The target was a signal peptide protein from Pirellulaceae, possibly a single domain of it.

Target sequence: MEGTVSLNGKPYDDAAVMFLDSSTGQAAGTDIGDGGQFALKDPIPTGTYNVYLAPKTVPMEEGSPEAVKIDESVPEKYWNETTTDIQAVVSEGENSVTIELMKS

Starting binder: GPELNQYYRFRQAKFGGHYYLVRWKDETTARVFDMDDGKIYIFKSDKSILDMSVAEIIEYVLANR

Every structure and outcome here was a computer prediction, and none was measured.

## Trial 1: A13N

We begin with A13N, in a binder loop where alanine rested against the target's P65. Predicted affinity rose, and this design became the reference. The asparagine hydrogen-bonded to target E62, and the binder repositioned: its N5 and Q6 gained hydrogen bonds to target N80 and V68, while its F10 left P55, V68 and I70. The benefit may have come from that whole rearrangement.

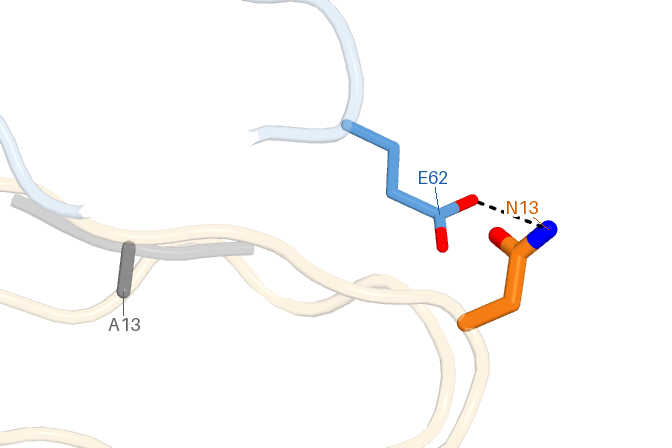
A13N beside target E62, with the old binder laid onto the new pose, the old side chain gray, the new one orange and the target blue. Throughout, dashed lines are the polar contacts of just the one model drawn; the discussion ignores those that don't recur across predictions.

## Trial 2: Q12L and M35Y

Q12L altered a first-strand residue touching target E62, and M35Y a loop residue touching target M18 and T57. The pair was predicted to boost binding and was carried forward. The leucine only grazed E62, whereas the tyrosine lay along target P55, K56 and T57 and hydrogen-bonded to the P55 backbone. That fit plausibly helped, though neither change was tried alone.

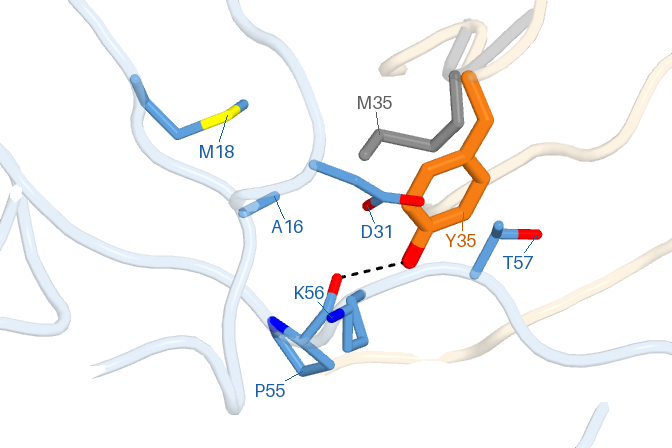
M35Y near target M18, P55, K56 and T57.

## Trial 3: F10M and I40M

Next came F10M, where the first strand met target G63, S64 and P65, and I40M, where the fourth met M18, A27 and A28. By the model, binding became more likely, and both joined the reference. The methionines kept those partners except S64 and A28, while binder R31 settled against target L20 and E81. Flexible side chains may have eased the fit, but their contributions could not be separated.

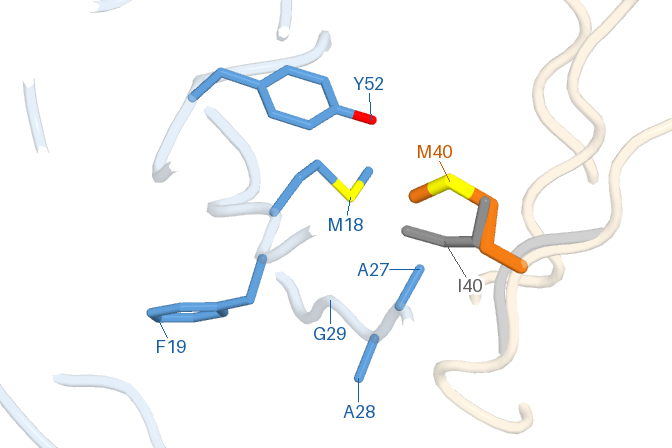
I40M near target M18, A27 and A28.

## Trial 4: R11Y and Y19L

R11Y replaced a first-strand arginine that touched target E62 and paired with the G63 backbone. Y19L replaced a second-strand tyrosine lying against target P59 and M60. Predicted affinity fell, so the reference stayed. The new tyrosine met target E66 and A67, and the leucine T57 and M60. The binder had moved, breaking hydrogen bonds from its Q6 and Y7, which probably contributed.

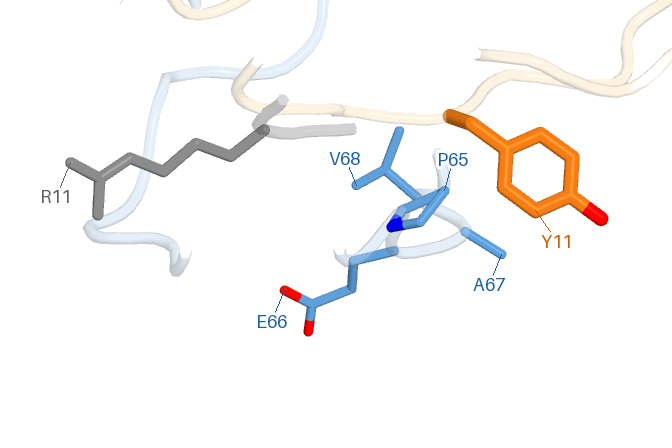
R11Y near target E66 and A67, with the old binder laid onto the new pose.

## Trial 5: R9E and K47E

This trial reversed two charges, through R9E and K47E. In the first strand, R9 touched target V58, M60 and V68, bonded to the K56 and E66 backbones, and formed a salt bridge with E66. Loop residue K47 had no lasting partner on the target. The changes were predicted to diminish binding and were dropped. Neither glutamate engaged the target, and the binder moved, perhaps because position 9 now repelled E66.

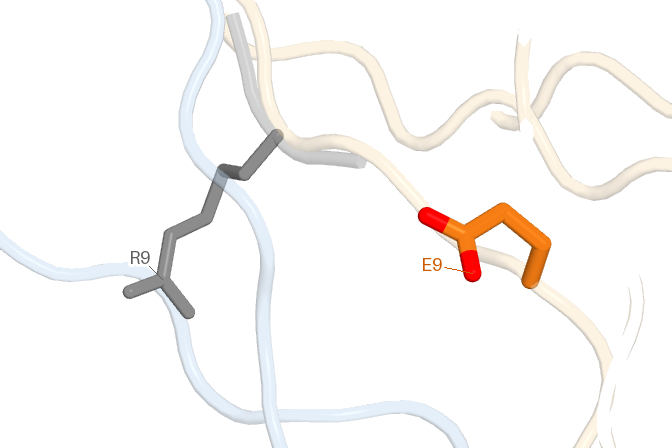
R9E, with the old binder laid onto the new pose and no target residue close enough to draw.

## Trial 6: F33L and V54S

F33L changed a third-strand ring covering target M18 and G29, and V54S a helix residue against target P65. Predicted affinity fell sharply, and neither was kept. Leucine still reached both partners, serine scarcely met P65, and binder Y7 lost its bond to target L53. Losing the broad ring, putting a polar group beside proline, or both could have been responsible.

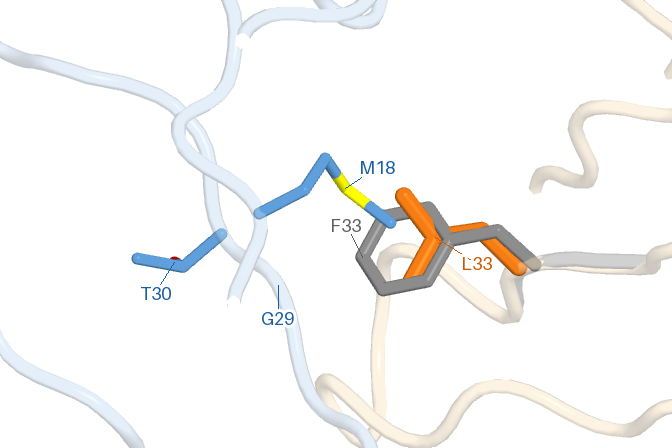
F33L near target M18, G29 and T30.

## Trial 7: N13G and Y35I

Two binder loops changed: N13G, which had touched target E62, and Y35I, which had lain along target P55 to T57. The model made this design far less likely to bind, and it was set aside. It could not be placed reliably, so no contacts explained the result. Glycine may have loosened one loop, or branched isoleucine fitted the other poorly.

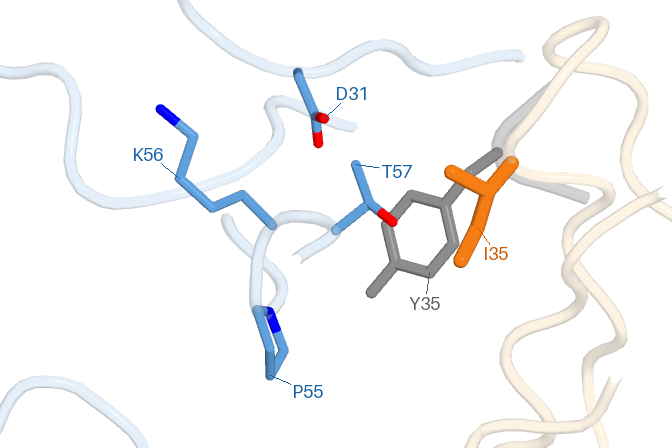
Y35I near target D31, P55, K56 and T57, with the variant laid onto the earlier design's pose.

## Trial 8: Y7W and Y35K

Y7W replaced a loop tyrosine that touched target A54, P55 and I70 and bonded to the L53, V68 and W79 backbones. Y35K replaced the ring along target P55 to T57. Predicted affinity fell, leaving the reference in place. Tryptophan kept the V68 bond but lost those to L53 and W79, presumably for want of a hydroxyl. Lysine gained a salt bridge to target D31, apparently too little to compensate.

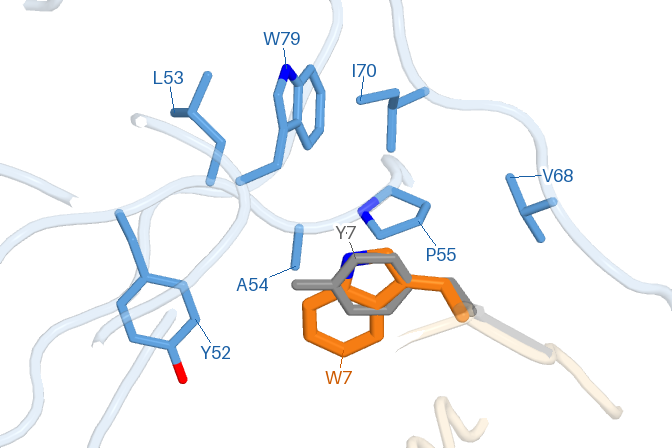
Y7W among target L53, A54, P55, V68 and W79.

## Trial 9: R9E

Here R9E came alone, removing the arginine that spanned target K56, V58, M60, E66 and V68. It was predicted to diminish binding and was not retained. The glutamate found no stable partner, and the displaced binder lost bonds from Q6 and Y7. This change therefore sufficed without K47E, probably because glutamate offered neither arginine's reach nor its positive charge.

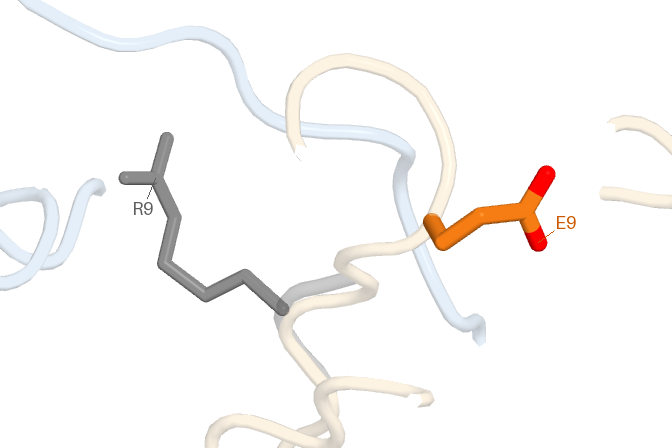
R9E, with the old binder overlaid on the new pose and no target residue within drawing range.

## Trial 10: R9E and R11Y

R9E and R11Y together replaced the arginines that paired with the backbone at target E66 and G63. Binding became less likely, by the model, and the reference held. Glutamate was again disengaged, while tyrosine lay against target E66 and A67. Binder M10 now paired with target V68, suggesting that the first strand had slipped along the target loop.

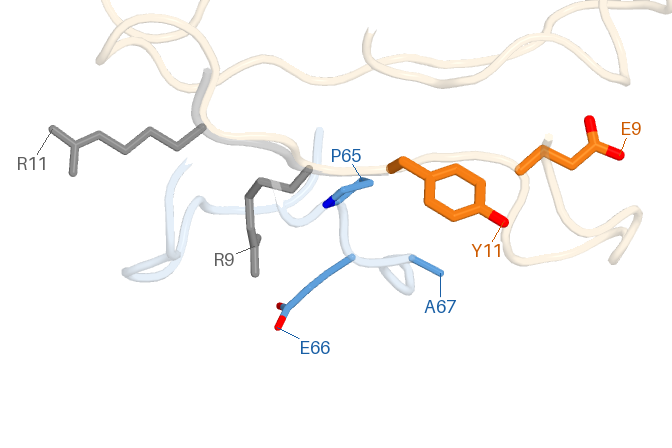
R9E and R11Y with target P65, E66 and A67, the old binder laid onto the new pose.

## Trial 11: R9P and M40Q

R9P removed the arginine bridging to target E66, while M40Q changed the methionine against target M18 and A27. Predicted affinity fell steeply, and both were discarded. Proline touched target M60 and V68 but lost arginine's polar bonds. Glutamine kept methionine's partners and added a hydrogen bond to target Y52. Proline, lacking a backbone NH for strand pairing, was a plausible cause, though it was never isolated.

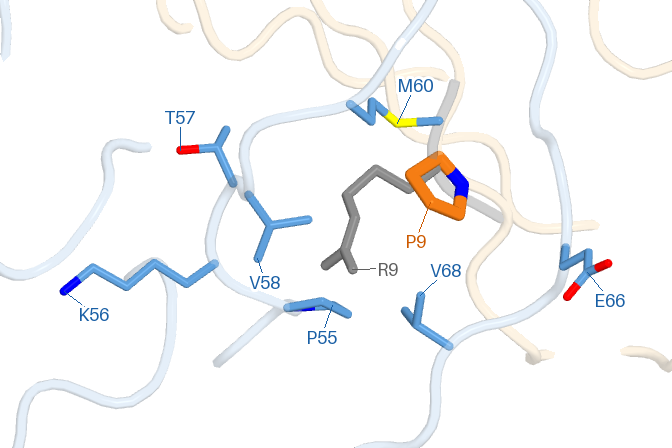
R9P near target K56, M60, E66 and V68.

## Trial 12: Y7S

Y7S shortened the loop residue nestled against target A54, P55 and I70. The change was predicted to diminish binding and was left behind. Serine merely brushed target N80, and the binder moved, with its Q6 and Y8 leaving target A67. A hydroxyl seemed insufficient without the ring to position it and fill the space.

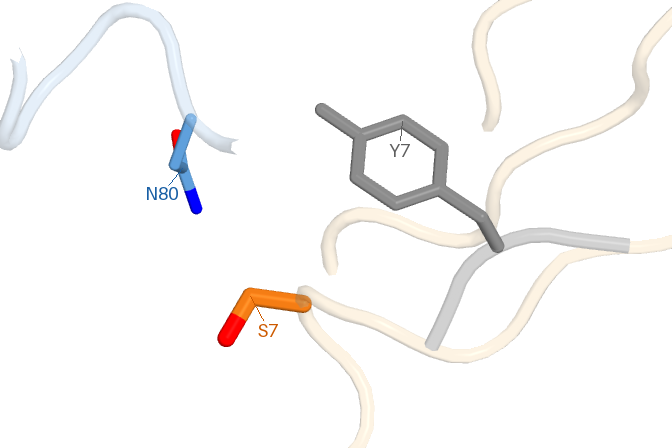
Y7S near target N80, with the old binder laid onto the new pose.

## Trial 13: R9E and Y35K

R9E, at the salt bridge to target E66, was combined with Y35K, at the contact with target P55 to T57. Predicted affinity fell, and the reference remained. Lysine bridged to target D31 and kept the P55 backbone bond, but glutamate had no steady partner and the binder shifted. The new charge pair apparently could not replace what R9 had supplied.

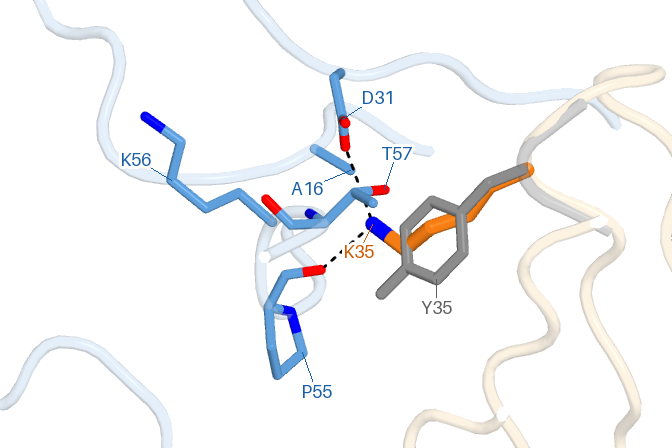
Y35K near target D31, P55, K56 and T57.

## Trial 14: L21V and D36A

L21V trimmed a second-strand residue touching target P55, and D36A removed a loop charge that only skimmed target K41. By the model, this design was less likely to bind, and it was dropped. Both new residues kept those contacts, which left the result largely unexplained. Indirect effects, such as binder Y7 leaving target I70, may have mattered.

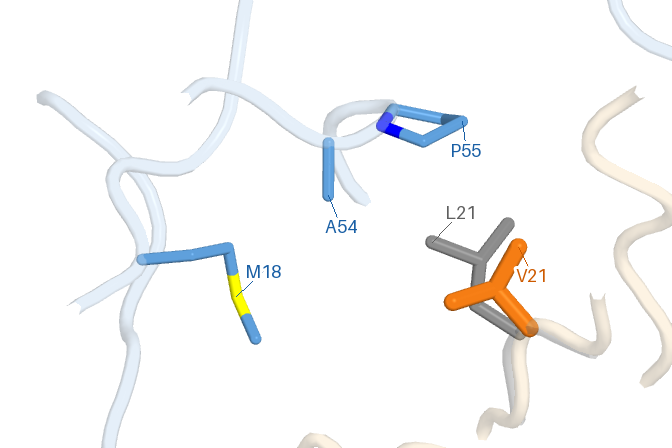
L21V near target M18, A54 and P55.

## Trial 15: I42T

I42T changed a fourth-strand residue with no persistent contact on the target. Predicted affinity was about the same, so the reference was retained. Threonine also stayed clear of the interface, which probably explained the tolerance, although binder R31 lost touch with target L20.

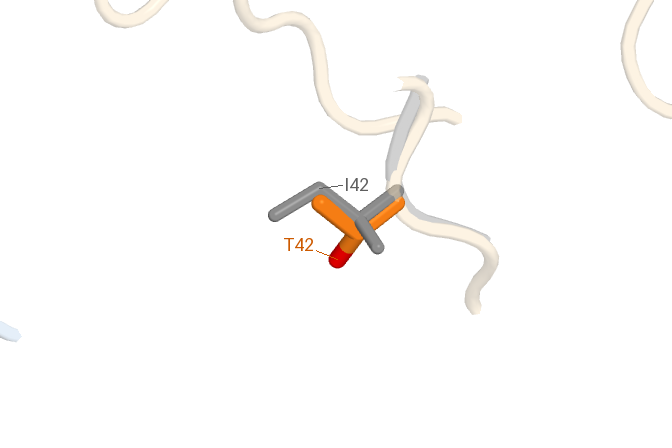
I42T, with no target residue near enough to draw.

## Trial 16: N13P and M40L

N13P altered the loop beside target E62, and M40L the strand against target M18 and A27. The pair was predicted to diminish binding and was not kept. Both residues retained their partners, but binder R31 no longer rested against target L20 and E81. A stiffer loop or a branched side chain may have disturbed the fit; the contacts did not say which.

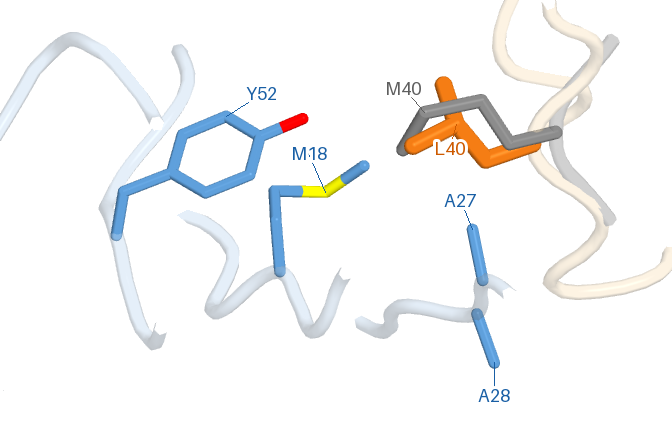
M40L near target M18, A27, A28 and Y52.

## Trial 17: Y35F and M40L

Y35F took the hydroxyl from the tyrosine bonded to target P55, while M40L again changed the contact with target M18 and A27. Predicted affinity fell, and the reference stood. Phenylalanine still touched target K56 and T57 but lost P55, and leucine reached only A27. Either loss could have contributed.

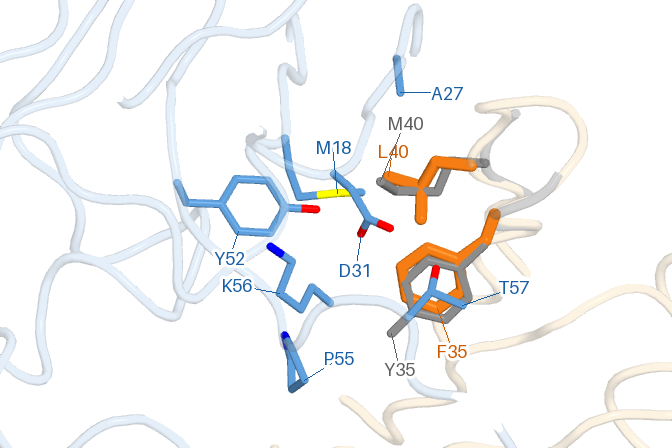
Y35F and M40L with target M18, A27, P55, K56 and T57.

## Trial 18: Q6E

Q6E put a charge on a loop residue that touched target A67 and hydrogen-bonded to the V68 backbone. The model found binding less likely, and the change was dropped. Glutamate lost both contacts, and the binder moved, pulling its Y7 from target L53, A54 and P55. Glutamine's amide can donate a hydrogen bond where glutamate cannot, a likely reason.

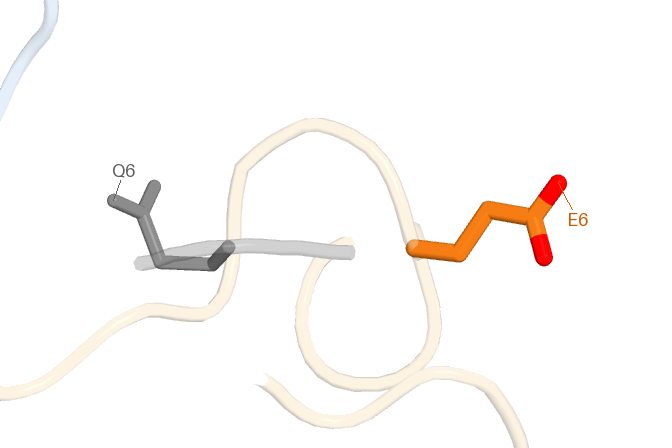
Q6E, with the old binder laid onto the new pose and no target residue close enough to show.

## Trial 19: V54A

V54A shrank the binder's helix residue beside target P65. Predicted affinity was essentially unchanged, and so the reference stayed. Alanine still reached P65, suggesting that a small nonpolar group was enough. This pointed toward F33L in trial 6, without ruling out a cost from serine's polarity.

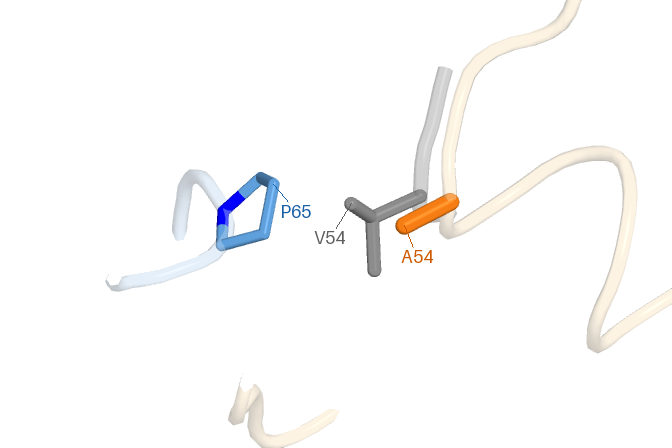
V54A beside target P65.

## What the predictions favored

The best design came from trial 3 and carried F10M, Q12L, A13N, M35Y and I40M. By the model, it was far more likely to bind than the start, and its interface was predicted with confidence.

Final binder: GPELNQYYRMRLNKFGGHYYLVRWKDETTARVFDYDDGKMYIFKSDKSILDMSVAEIIEYVLANR

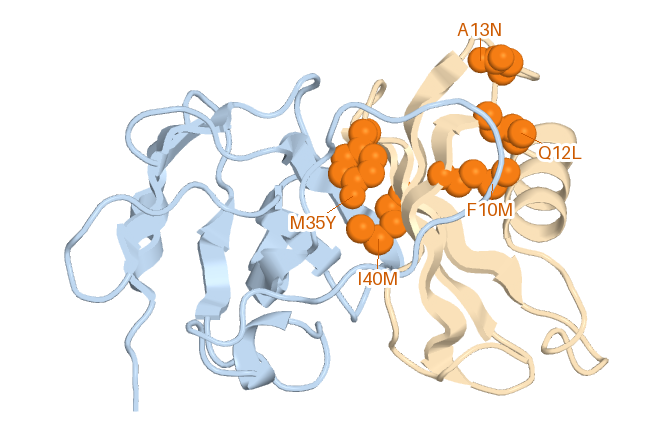
The final complex, with the target pale blue, the binder pale orange and side chains that differ from the start as orange spheres.

The predictions favored a binder whose residues 6 to 11 followed the target loop from E62 to V68, held partly by backbone hydrogen bonds. Single changes gave the clearest support for an amide at binder position 6, tyrosine at 7, a long, positive arginine at 9, and asparagine over alanine at 13.

Paired changes gave more tentative support for an aromatic ring at binder position 33, tyrosine at 35 against target P55 to T57, and flexible methionines at 10 and 40. Binder R23, K25 and R31 formed salt bridges with target E81, though none was varied. Position 42 tolerated threonine, and position 54 alanine.

The predictions argued against glutamate at 6 or 9, a small residue at 7 and, less certainly, proline at 9 or 13 and glycine at 13. Above all, they favored preserving the hydrogen bonds of binder Q6, Y7 and R9 to the target's backbone, since new contacts elsewhere repeatedly failed to make up for their loss.